# Shaping a minibinder for Cmr5

The starting design, a 64-residue minibinder, lays its second and third helices against a largely helical patch of Cmr5, a bacterial protein of type III-B CRISPR systems.

Target: MFCPLQPREPVVNAKSPPKQTWEQQRAKHAWDTVSKLTGDKERKEFGTQAKKLPVRILTSGLGPSLAFLRAKKYAPELSKALNDWIKECAWAKRATETSGADADLMQKIIHGDAEFLRLATDECMAYLQWLVRFAEAADLVDTE

Starting design: YARIFRFNSRDFREFIEELLEALANGPGSEDFWDLLDEFLDAVINDEDFDEFIRLFLRLYRAFR

The two are predicted to dock like this:
């Protein structure tokens, strides 16, 4: 058995990203979120709901899916993670100023336009891929 | 090799038909959300989870 030394996918870009790519920033935020989870049951519930959430979004939309999680009190840290990540996006910061200082993601969806909903949906789907990967990795580290 | 789901003694095909019927009554209906959650709970820990999701989404899109 040998270990491959392939640290990264071969991404060939034009050059001079001043910082991490957006994909890297998304991954870092997702890792930080999962790393803050305290307790094996909390991490498992988070991972379970993160795995379920993409299909809920694709069938019923982002807003109704978030409302479902909130109504059932499923994995509250997952809803918080999506809200916190969307707040990092420049287009979401403009919507936050329009919707009020403490508007959460649900409020931004309700008061925003179709462009906001589309951008938020795409971003949440991409962010969820990282959340799922990291939540599963954390669960695998737990011996049981 | 076909894995048989058991959702209240239903097979997979019968359950998906019920789920899609609930969708036709309204994607925001409580019945659709509950049936979808039941499906997801049944497959969440299956090693073929991604395959079941892809199959469901294929059927869902065809139903639309």
């Amino acid at each position: 058995m040998f270990c491959p030394l392939q640290p990264r996918e071969p991404v060939v870009n034009a050059k001079s990203p001043p910082k991490q790519t957006w994909e890297q920033q998304r991954a870092k935020h997702a890792w930080d979120t999962v790393s803050k989870l305290t307790g094996d049951k909390e991490r498992k519930e988070f991972g379970t709901q993160a795995k379920k959430l993409p299909v809920r979004i694709l069938t019923s939309g982002l807003g109704p899916s978030l409302a479902f999680l909130r109504a059932k009190k499923y994995a509250p840290e997952l809803s918080k993670a999506l809200n916190d990540w969307i707040k990092e996006c420049a287009w979401a910061k403009r919507a936050t100023e329009t919707s009020g200082a403490d508007a959460d993601l649900m409020q931004k969806i309700i008061h925003g336009d179709a462009e906001f909903l589309r951008l938020a949906t795409d971003e949440c789907m991409a962010y969820l891929q990282w959340l799922v990967r990291f939540a599963e990795a954390a669960d695998l580290v737990d011996t049981e | 090799y076909a894995r048989i789901f058991r959702f209240n003694s239903r097979d997979f095909r019968e359950f998906i038909e019920e789920l899609l019927e609930a969708l036709a009554n309204g994607p925001g209906s409580e019945d659709f959300w509950d049936l979808l959650d039941e499906f997801l709970d049944a497959v969440i820990n299956d090693e073929d989870f991604d395959e079941f999701i892809r199959l469901f989404l294929r059927l869902y899109r065809a139903f639309r």

Binder residues Leu40, Ile53, Phe56 and Leu57 gather around target Val55, while Phe32, Phe56 and Tyr60 meet target Thr59. Nearby, Asp37 forms salt bridges with target Lys52 and Arg56, and Asp41 pairs with the same lysine. Residues belong to the binder unless marked as the target's.

Every structure and binding effect here is computed by a model, not measured.

## Aspartate in place of Glu30, histidine in place of Phe32, tyrosine in place of Leu40

Problem: How do these helix 2 replacements fare?

Solution: Predicted affinity decreases sharply, and no reliable pose emerges. Leu40 lay against target Lys52 and Val55, where tyrosine may be too bulky; histidine may also cover target Thr59 less well.

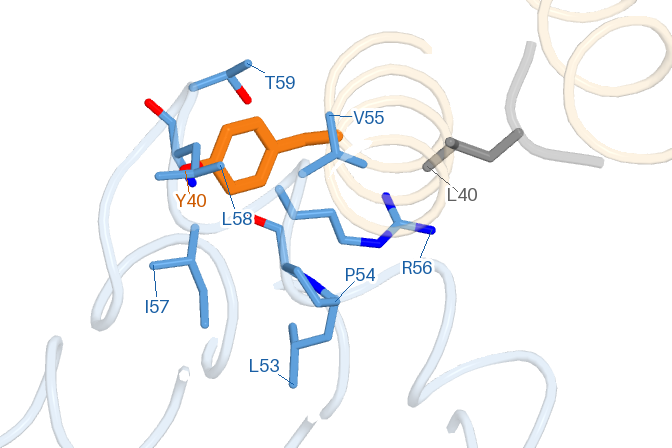
Tyrosine in place of Leu40, overlaid on the earlier pose near target Val55 and Arg56, with the old side chain gray, the new orange and the target blue. These views use one predicted model apiece and draw its polar contacts as dashes; the text goes by what most predictions agree on, which may be fewer bonds.

## Glutamate in place of Asp31, leucine in place of Trp33, histidine in place of Asn45

Problem: What if helix 2 and the following loop change together?

Solution: The predicted gain is large, and this becomes the working design. Leu33 keeps tryptophan's contacts with target Ser60, Pro64 and Phe68, but not with target Arg56 and Ser65. His45 adds a hydrogen bond to the backbone of target Asp142, and Asp37 one to target Tyr74, though Ile44 loses its bond to target Lys51. Glu31 has no steady contact, so the smaller leucine or the new loop contact seems the likelier cause.

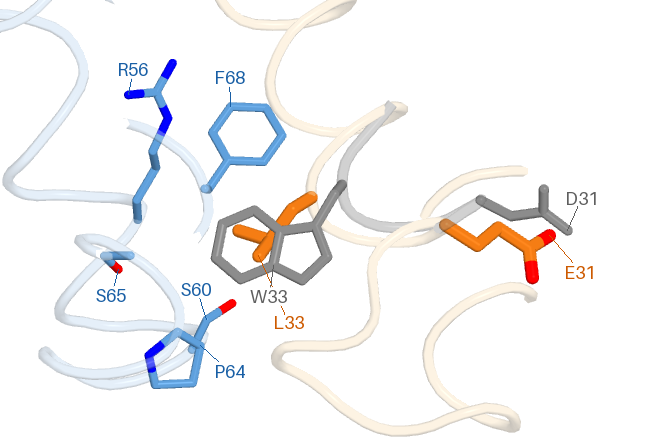
Leucine in place of Trp33 and glutamate in place of Asp31, with target Ser60, Pro64 and Phe68.

## Histidine in place of Pro27, arginine in place of Ile44, asparagine in place of Phe49

Problem: Do polar residues suit the loops and helix 3?

Solution: By the model, this variant is far less likely to bind and has no settled placement. Ile44 and Phe49 both touched target Lys51, whose hydrocarbon stem may favor nonpolar neighbors and whose charge could repel arginine.

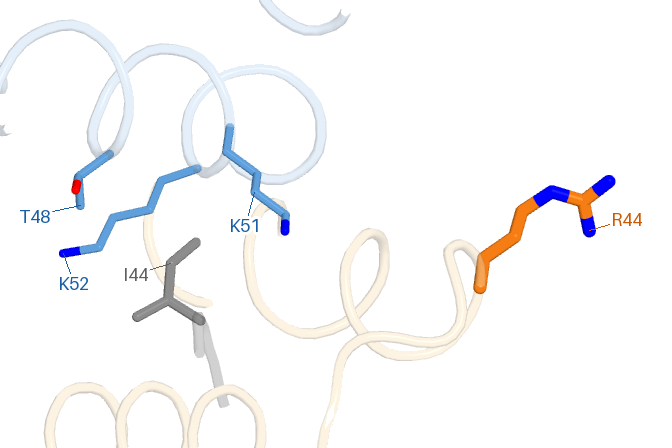
Arginine in place of Ile44, overlaid on the earlier pose beside target Thr48, Lys51 and Lys52.

## Phenylalanine in place of Leu40, glutamate in place of Asp41 and of Tyr60

Problem: What follows from changing both interface helices?

Solution: A large predicted loss follows, with no dependable pose. Phenylalanine may crowd target Val55, and Glu60 puts a charge where a ring covered target Thr59.

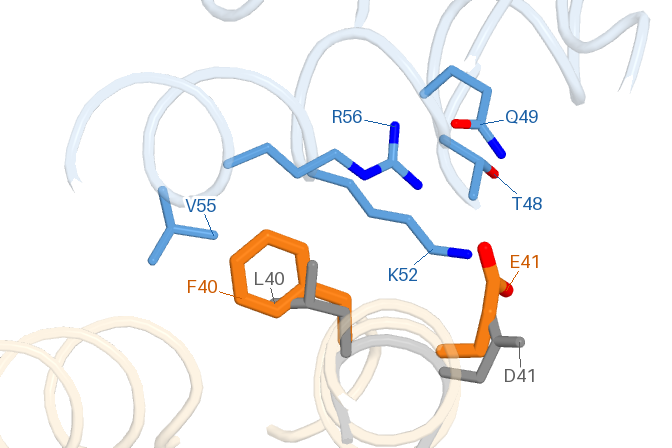
Phenylalanine in place of Leu40 and glutamate in place of Asp41, overlaid on the earlier pose near target Lys52 and Val55.

## Leucine in place of Gly28, isoleucine in place of Leu33, tyrosine in place of Asp41

Problem: How do helix 2 and its preceding loop respond?

Solution: The variant greatly underperforms in silico and cannot be placed confidently. Tyrosine cannot reproduce Asp41's salt bridge to target Lys52, and leucine may strain a loop suited to flexible glycine.

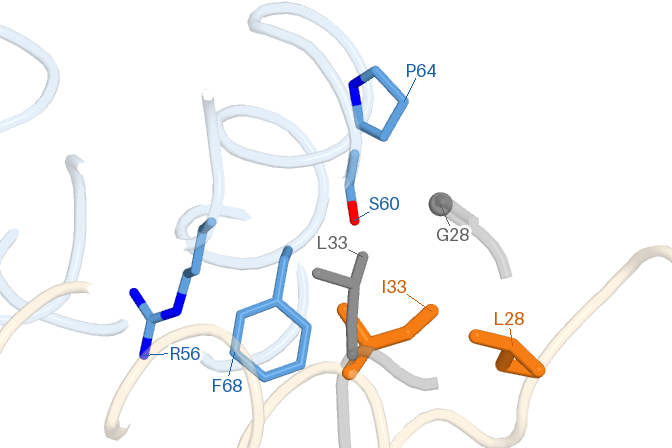
Isoleucine in place of Leu33 and leucine in place of Gly28, overlaid on the earlier pose near target Pro64 and Phe68.

## Proline in place of Asp34, tyrosine in place of Phe49, isoleucine in place of Phe56

Problem: What do these three helical replacements do?

Solution: They are predicted to destabilize the complex strongly. Tyr49 gains a hydrogen bond to the backbone of target Lys51, but Ile56 only grazes target Val55 and leaves target Thr59. Proline removes a salt bridge to target Lys72 and may distort helix 2.

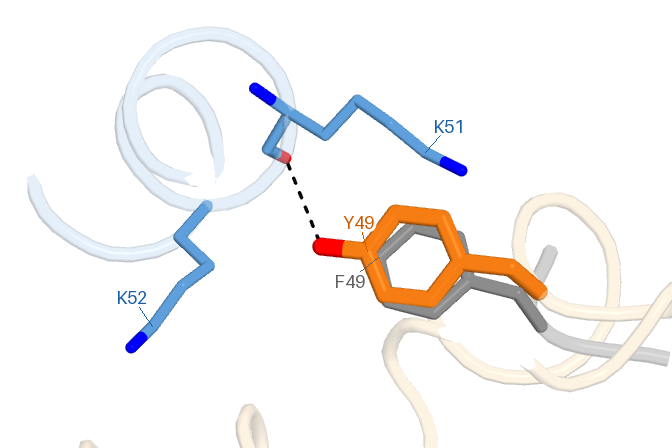
Tyrosine in place of Phe49, with target Lys51 and Lys52.

## Valine in place of Ile44, lysine in place of Asp46

Problem: What happens when only the loop between the interface helices changes?

Solution: Predicted affinity increases, and both replacements are kept. Where isoleucine touched only target Lys51, Val44 also meets target Thr48 and Lys52 and restores the backbone hydrogen bond to target Lys51. His45 gains a backbone bond with target Glu144, while Lys46 merely brushes target Thr143. The shorter valine may let the loop settle closer.

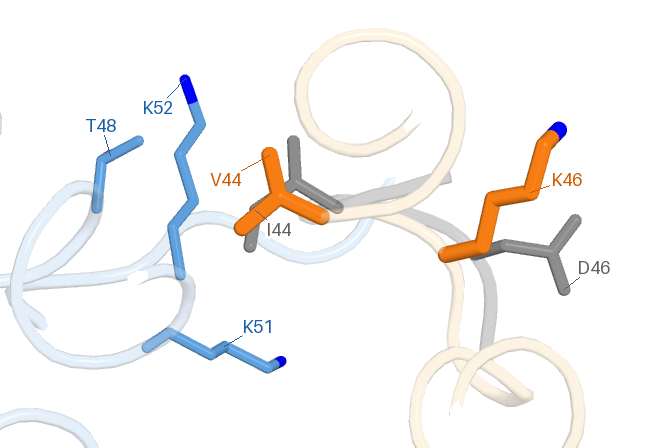
Valine in place of Ile44 and lysine in place of Asp46, with target Thr48, Lys51 and Lys52.

## Methionine in place of Phe32, asparagine in place of Leu40, histidine in place of Tyr60

Problem: Do these suit helices 2 and 3?

Solution: Predicted affinity falls steeply, leaving the pose uncertain. Leu40 rested against target Lys52, Val55 and Arg56; burying a polar amide there could be costly, though both other replacements alter neighbors of target Thr59.

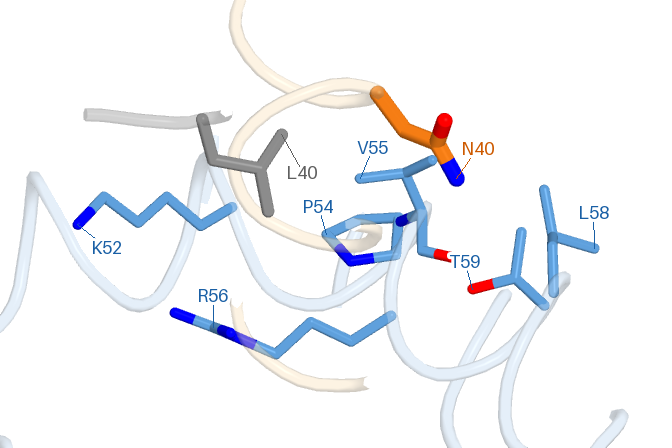
Asparagine in place of Leu40, overlaid on the earlier pose beside target Lys52, Val55 and Arg56.

## Isoleucine in place of Val44, proline in place of Glu47, phenylalanine in place of Tyr60

Problem: What comes of altering the loop and removing a helix 3 hydroxyl?

Solution: Predicted affinity is essentially unchanged, so the working design stays. Contacts with target Thr48 and Thr143 disappear, as do hydrogen bonds to target Lys51 and Thr59, although Phe60 still touches the latter. The contacts do not explain why these losses cost so little.

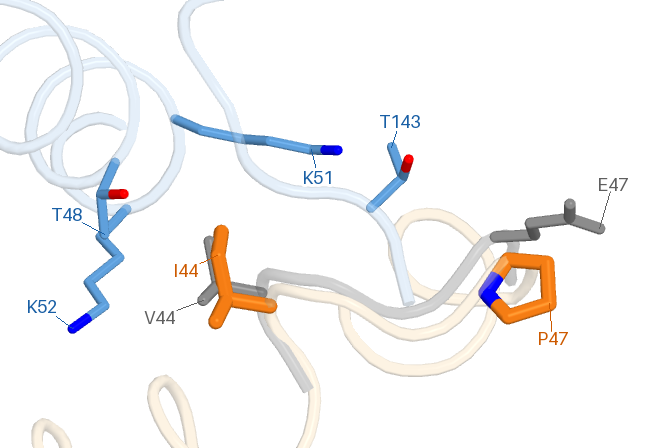
Isoleucine in place of Val44 and proline in place of Glu47, with target Thr48, Lys51 and Thr143.

## Asparagine in place of Asp37, aspartate in place of Glu47

Problem: What if a helix 2 acid turns neutral and a loop acid shortens?

Solution: The variant underperforms in silico. Asn37 hydrogen-bonds to target Arg56 but lacks both salt bridges and the bond to target Tyr74, suggesting that charge matters here. Asp47's looser contact with target Thr143 may contribute.

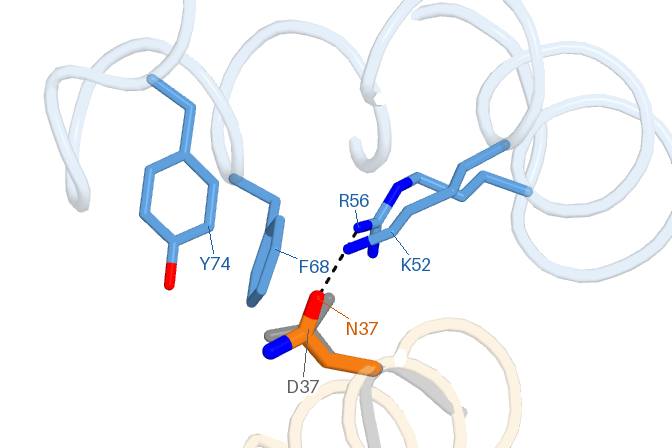
Asparagine in place of Asp37, with target Lys52, Arg56, Phe68 and Tyr74.

## Methionine in place of Leu40, threonine in place of Phe49, tyrosine in place of Phe56

Problem: How does exchanging three nonpolar helix residues turn out?

Solution: The model finds binding much less likely and gives no trustworthy pose. Threonine probably covers less of target Lys51, while the other replacements may upset the fit around target Val55.

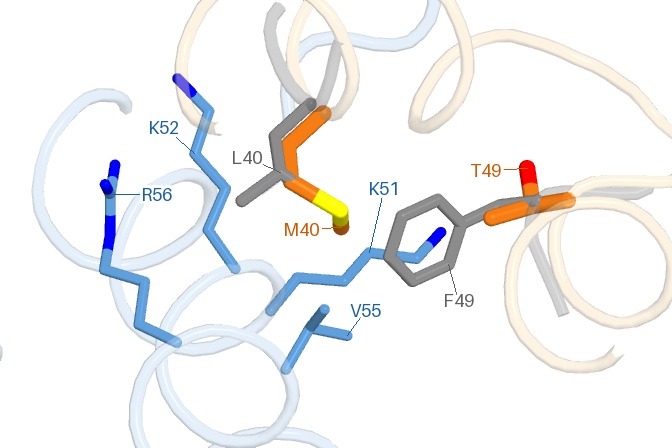
Methionine in place of Leu40 and threonine in place of Phe49, with target Lys51 and Val55.

## Lysine in place of Glu47, glutamate in place of Arg54, phenylalanine in place of Tyr60

Problem: What do two charge reversals and one fewer hydroxyl bring?

Solution: The variant outperforms the working design in silico and succeeds it. Phe60 stays against target Thr59 without tyrosine's hydrogen bond, Lys47 only skims target Thr143 and Glu144, and position 54 still lacks a steady partner. Leu57 also leaves target Val55, so the contacts do not account for the gain.

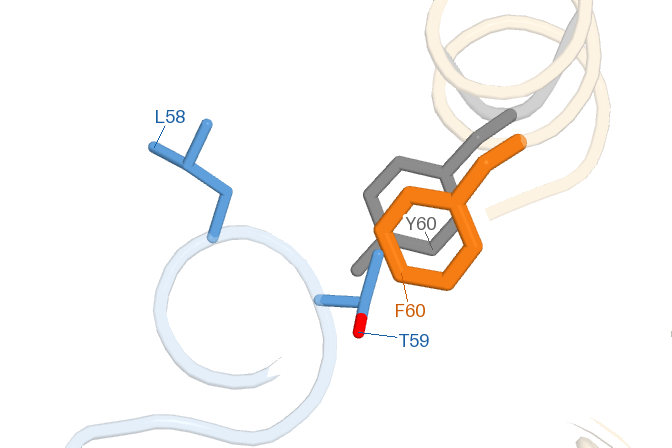
Phenylalanine in place of Tyr60, with target Leu58 and Thr59.

## Phenylalanine in place of Lys47, isoleucine in place of Phe49

Problem: What if a ring moves from helix 3 into the loop?

Solution: The result is a large predicted loss. Phe47's backbone bonds to target Lys51 and Ile49 reaches target Val132, but Val44 leaves target Thr48, and Phe52 takes over from Ile53 at target Val55. The binder appears to shift into a poorer fit.

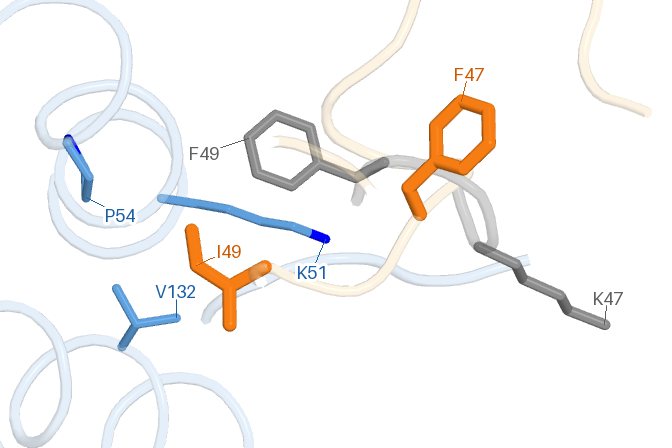
Isoleucine in place of Phe49 and phenylalanine in place of Lys47 near target Lys51 and Val132, with the old binder overlaid on the new pose.

## Asparagine in place of His45, glutamate in place of Phe49, threonine in place of Phe56

Problem: How do smaller polar groups compare with three rings?

Solution: Predicted affinity drops greatly, with no clear docking position. The phenylalanines covered target Lys51, Val55 and Thr59, and His45 held target Asp142 and Glu144, so several anchors may weaken together.

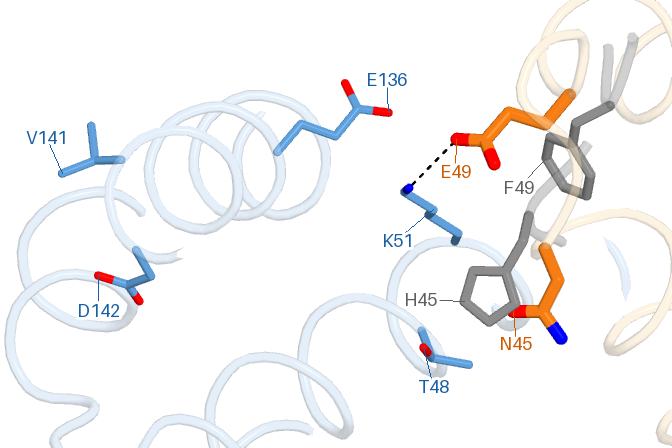
Asparagine in place of His45 and glutamate in place of Phe49, with target Lys51 and Asp142.

## Glutamate in place of Val44, histidine in place of Phe49

Problem: What do a loop acid and a polar ring offer?

Solution: They are predicted to destabilize the complex markedly. Glu44 forms a salt bridge with target Lys52, but His49 loses target Lys51 and His45 loses both hydrogen bonds. One new charge pair apparently cannot compensate.

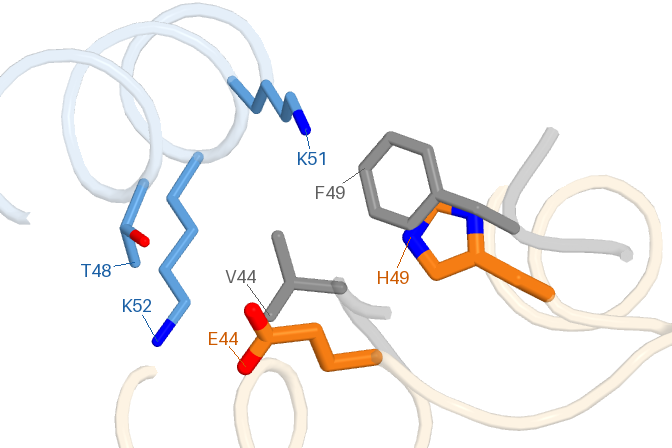
Glutamate in place of Val44 and histidine in place of Phe49, with target Lys51 and Lys52.

## Alanine in place of Pro27, histidine in place of Phe60

Problem: How does a freer loop fare alongside a more polar helix 3?

Solution: The predicted loss is large, yet both positions keep their contacts, with target Ser60 and Thr59 respectively. The cause may instead lie in lost proline rigidity or the cost of burying histidine.

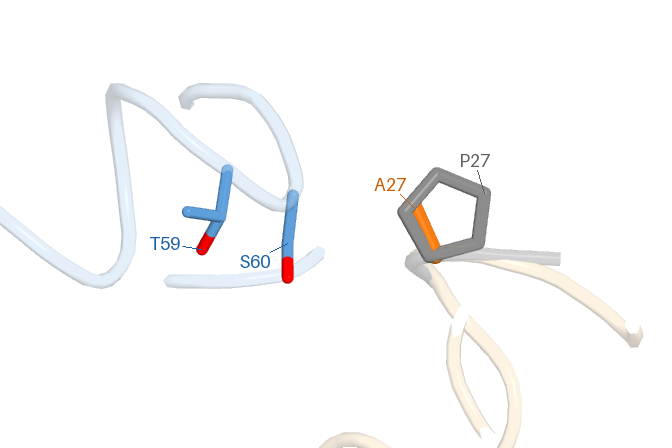
Alanine in place of Pro27, with target Thr59 and Ser60.

## Threonine in place of Pro27, tyrosine in place of Leu36, glutamate in place of Phe49

Problem: What if a loop and both helices change at once?

Solution: Binding becomes far less likely by the model, with no convincing pose. Tyrosine may not fit where Leu36 met target Arg56, and glutamate removes the ring beside target Lys51.

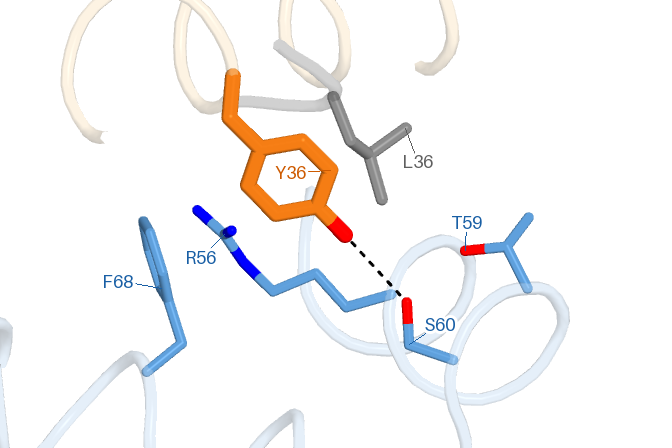
Tyrosine in place of Leu36, with target Arg56, Thr59 and Ser60.

## Tryptophan in place of Leu36, aspartate in place of Val44

Problem: What comes of more bulk on helix 2 and an acid in the loop?

Solution: Predicted affinity decreases steeply, and the placement is unresolved. Tryptophan could crowd target Arg56, while aspartate gives up valine's nonpolar fit against target Thr48, Lys51 and Lys52.

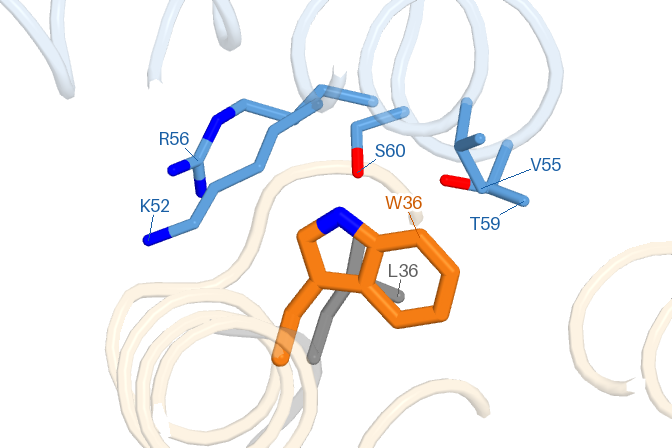
Tryptophan in place of Leu36, overlaid on the earlier pose near target Arg56 and Thr59.

## Valine in place of Gly28, isoleucine in place of Val44

Problem: Do larger nonpolar residues suit the two loops?

Solution: The variant underperforms heavily in silico. Val28 makes fuller contact with target Pro64, but Ile44 retains only its packing against target Lys51. Since isoleucine was tolerated in an earlier combination, losing glycine may be the greater cost.

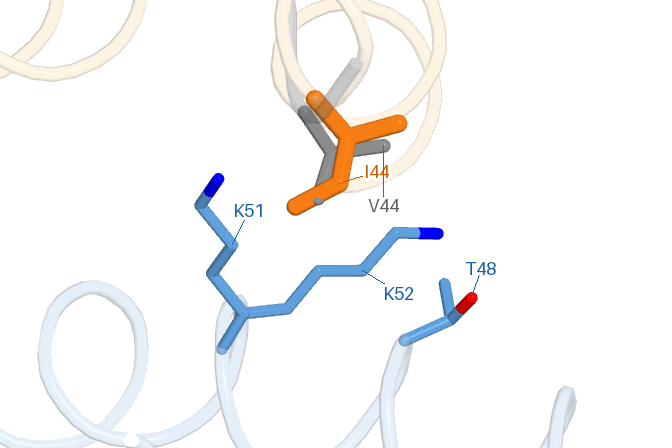
Isoleucine in place of Val44, with target Thr48, Lys51 and Lys52.

## What Cmr5 wants from a binder

The best design overall: YARIFRFNSRDFREFIEELLEALANGPGSEEFLDLLDEFLDAVVHKKDFDEFIELFLRLFRAFR

It carries Glu31, Leu33, Val44, His45, Lys46, Lys47, Glu54 and Phe60, with a confidently modelled interface and a large predicted gain over the start.

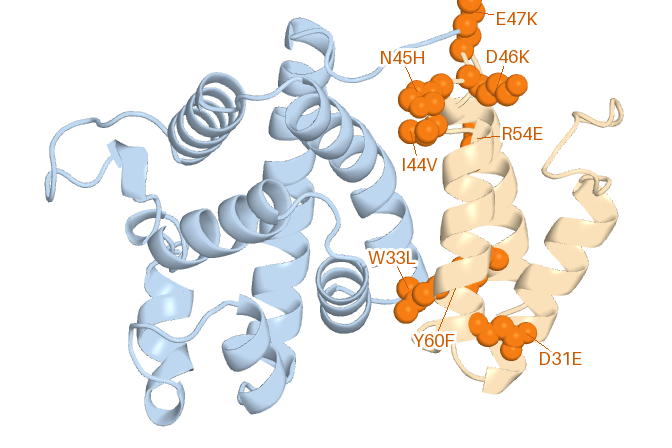
The final complex, with the target pale blue, the binder pale orange and the changed side chains as orange spheres.

Because replacements always came in groups, individual preferences are inferences. The predictions favor a nonpolar center: Leu40, Ile53 and Phe56 on target Val55, Phe32 and Phe60 on target Thr59, Leu36 on target Arg56, and Phe49 on target Lys51. Around it they favor acids, with Asp34 facing target Lys72, Asp41 facing target Lys52, and Asp37 bridging target Lys52 and Arg56. At the edges they favor Leu33 against target Phe68, compact Val44 beside the target's lysines, and His45 bonding to the target's tail.

They disfavor combinations that enlarge Leu36, replace Leu40, Phe49 or Phe56, put a charge at position 44, remove the interface acids, or give up Pro27 or Gly28.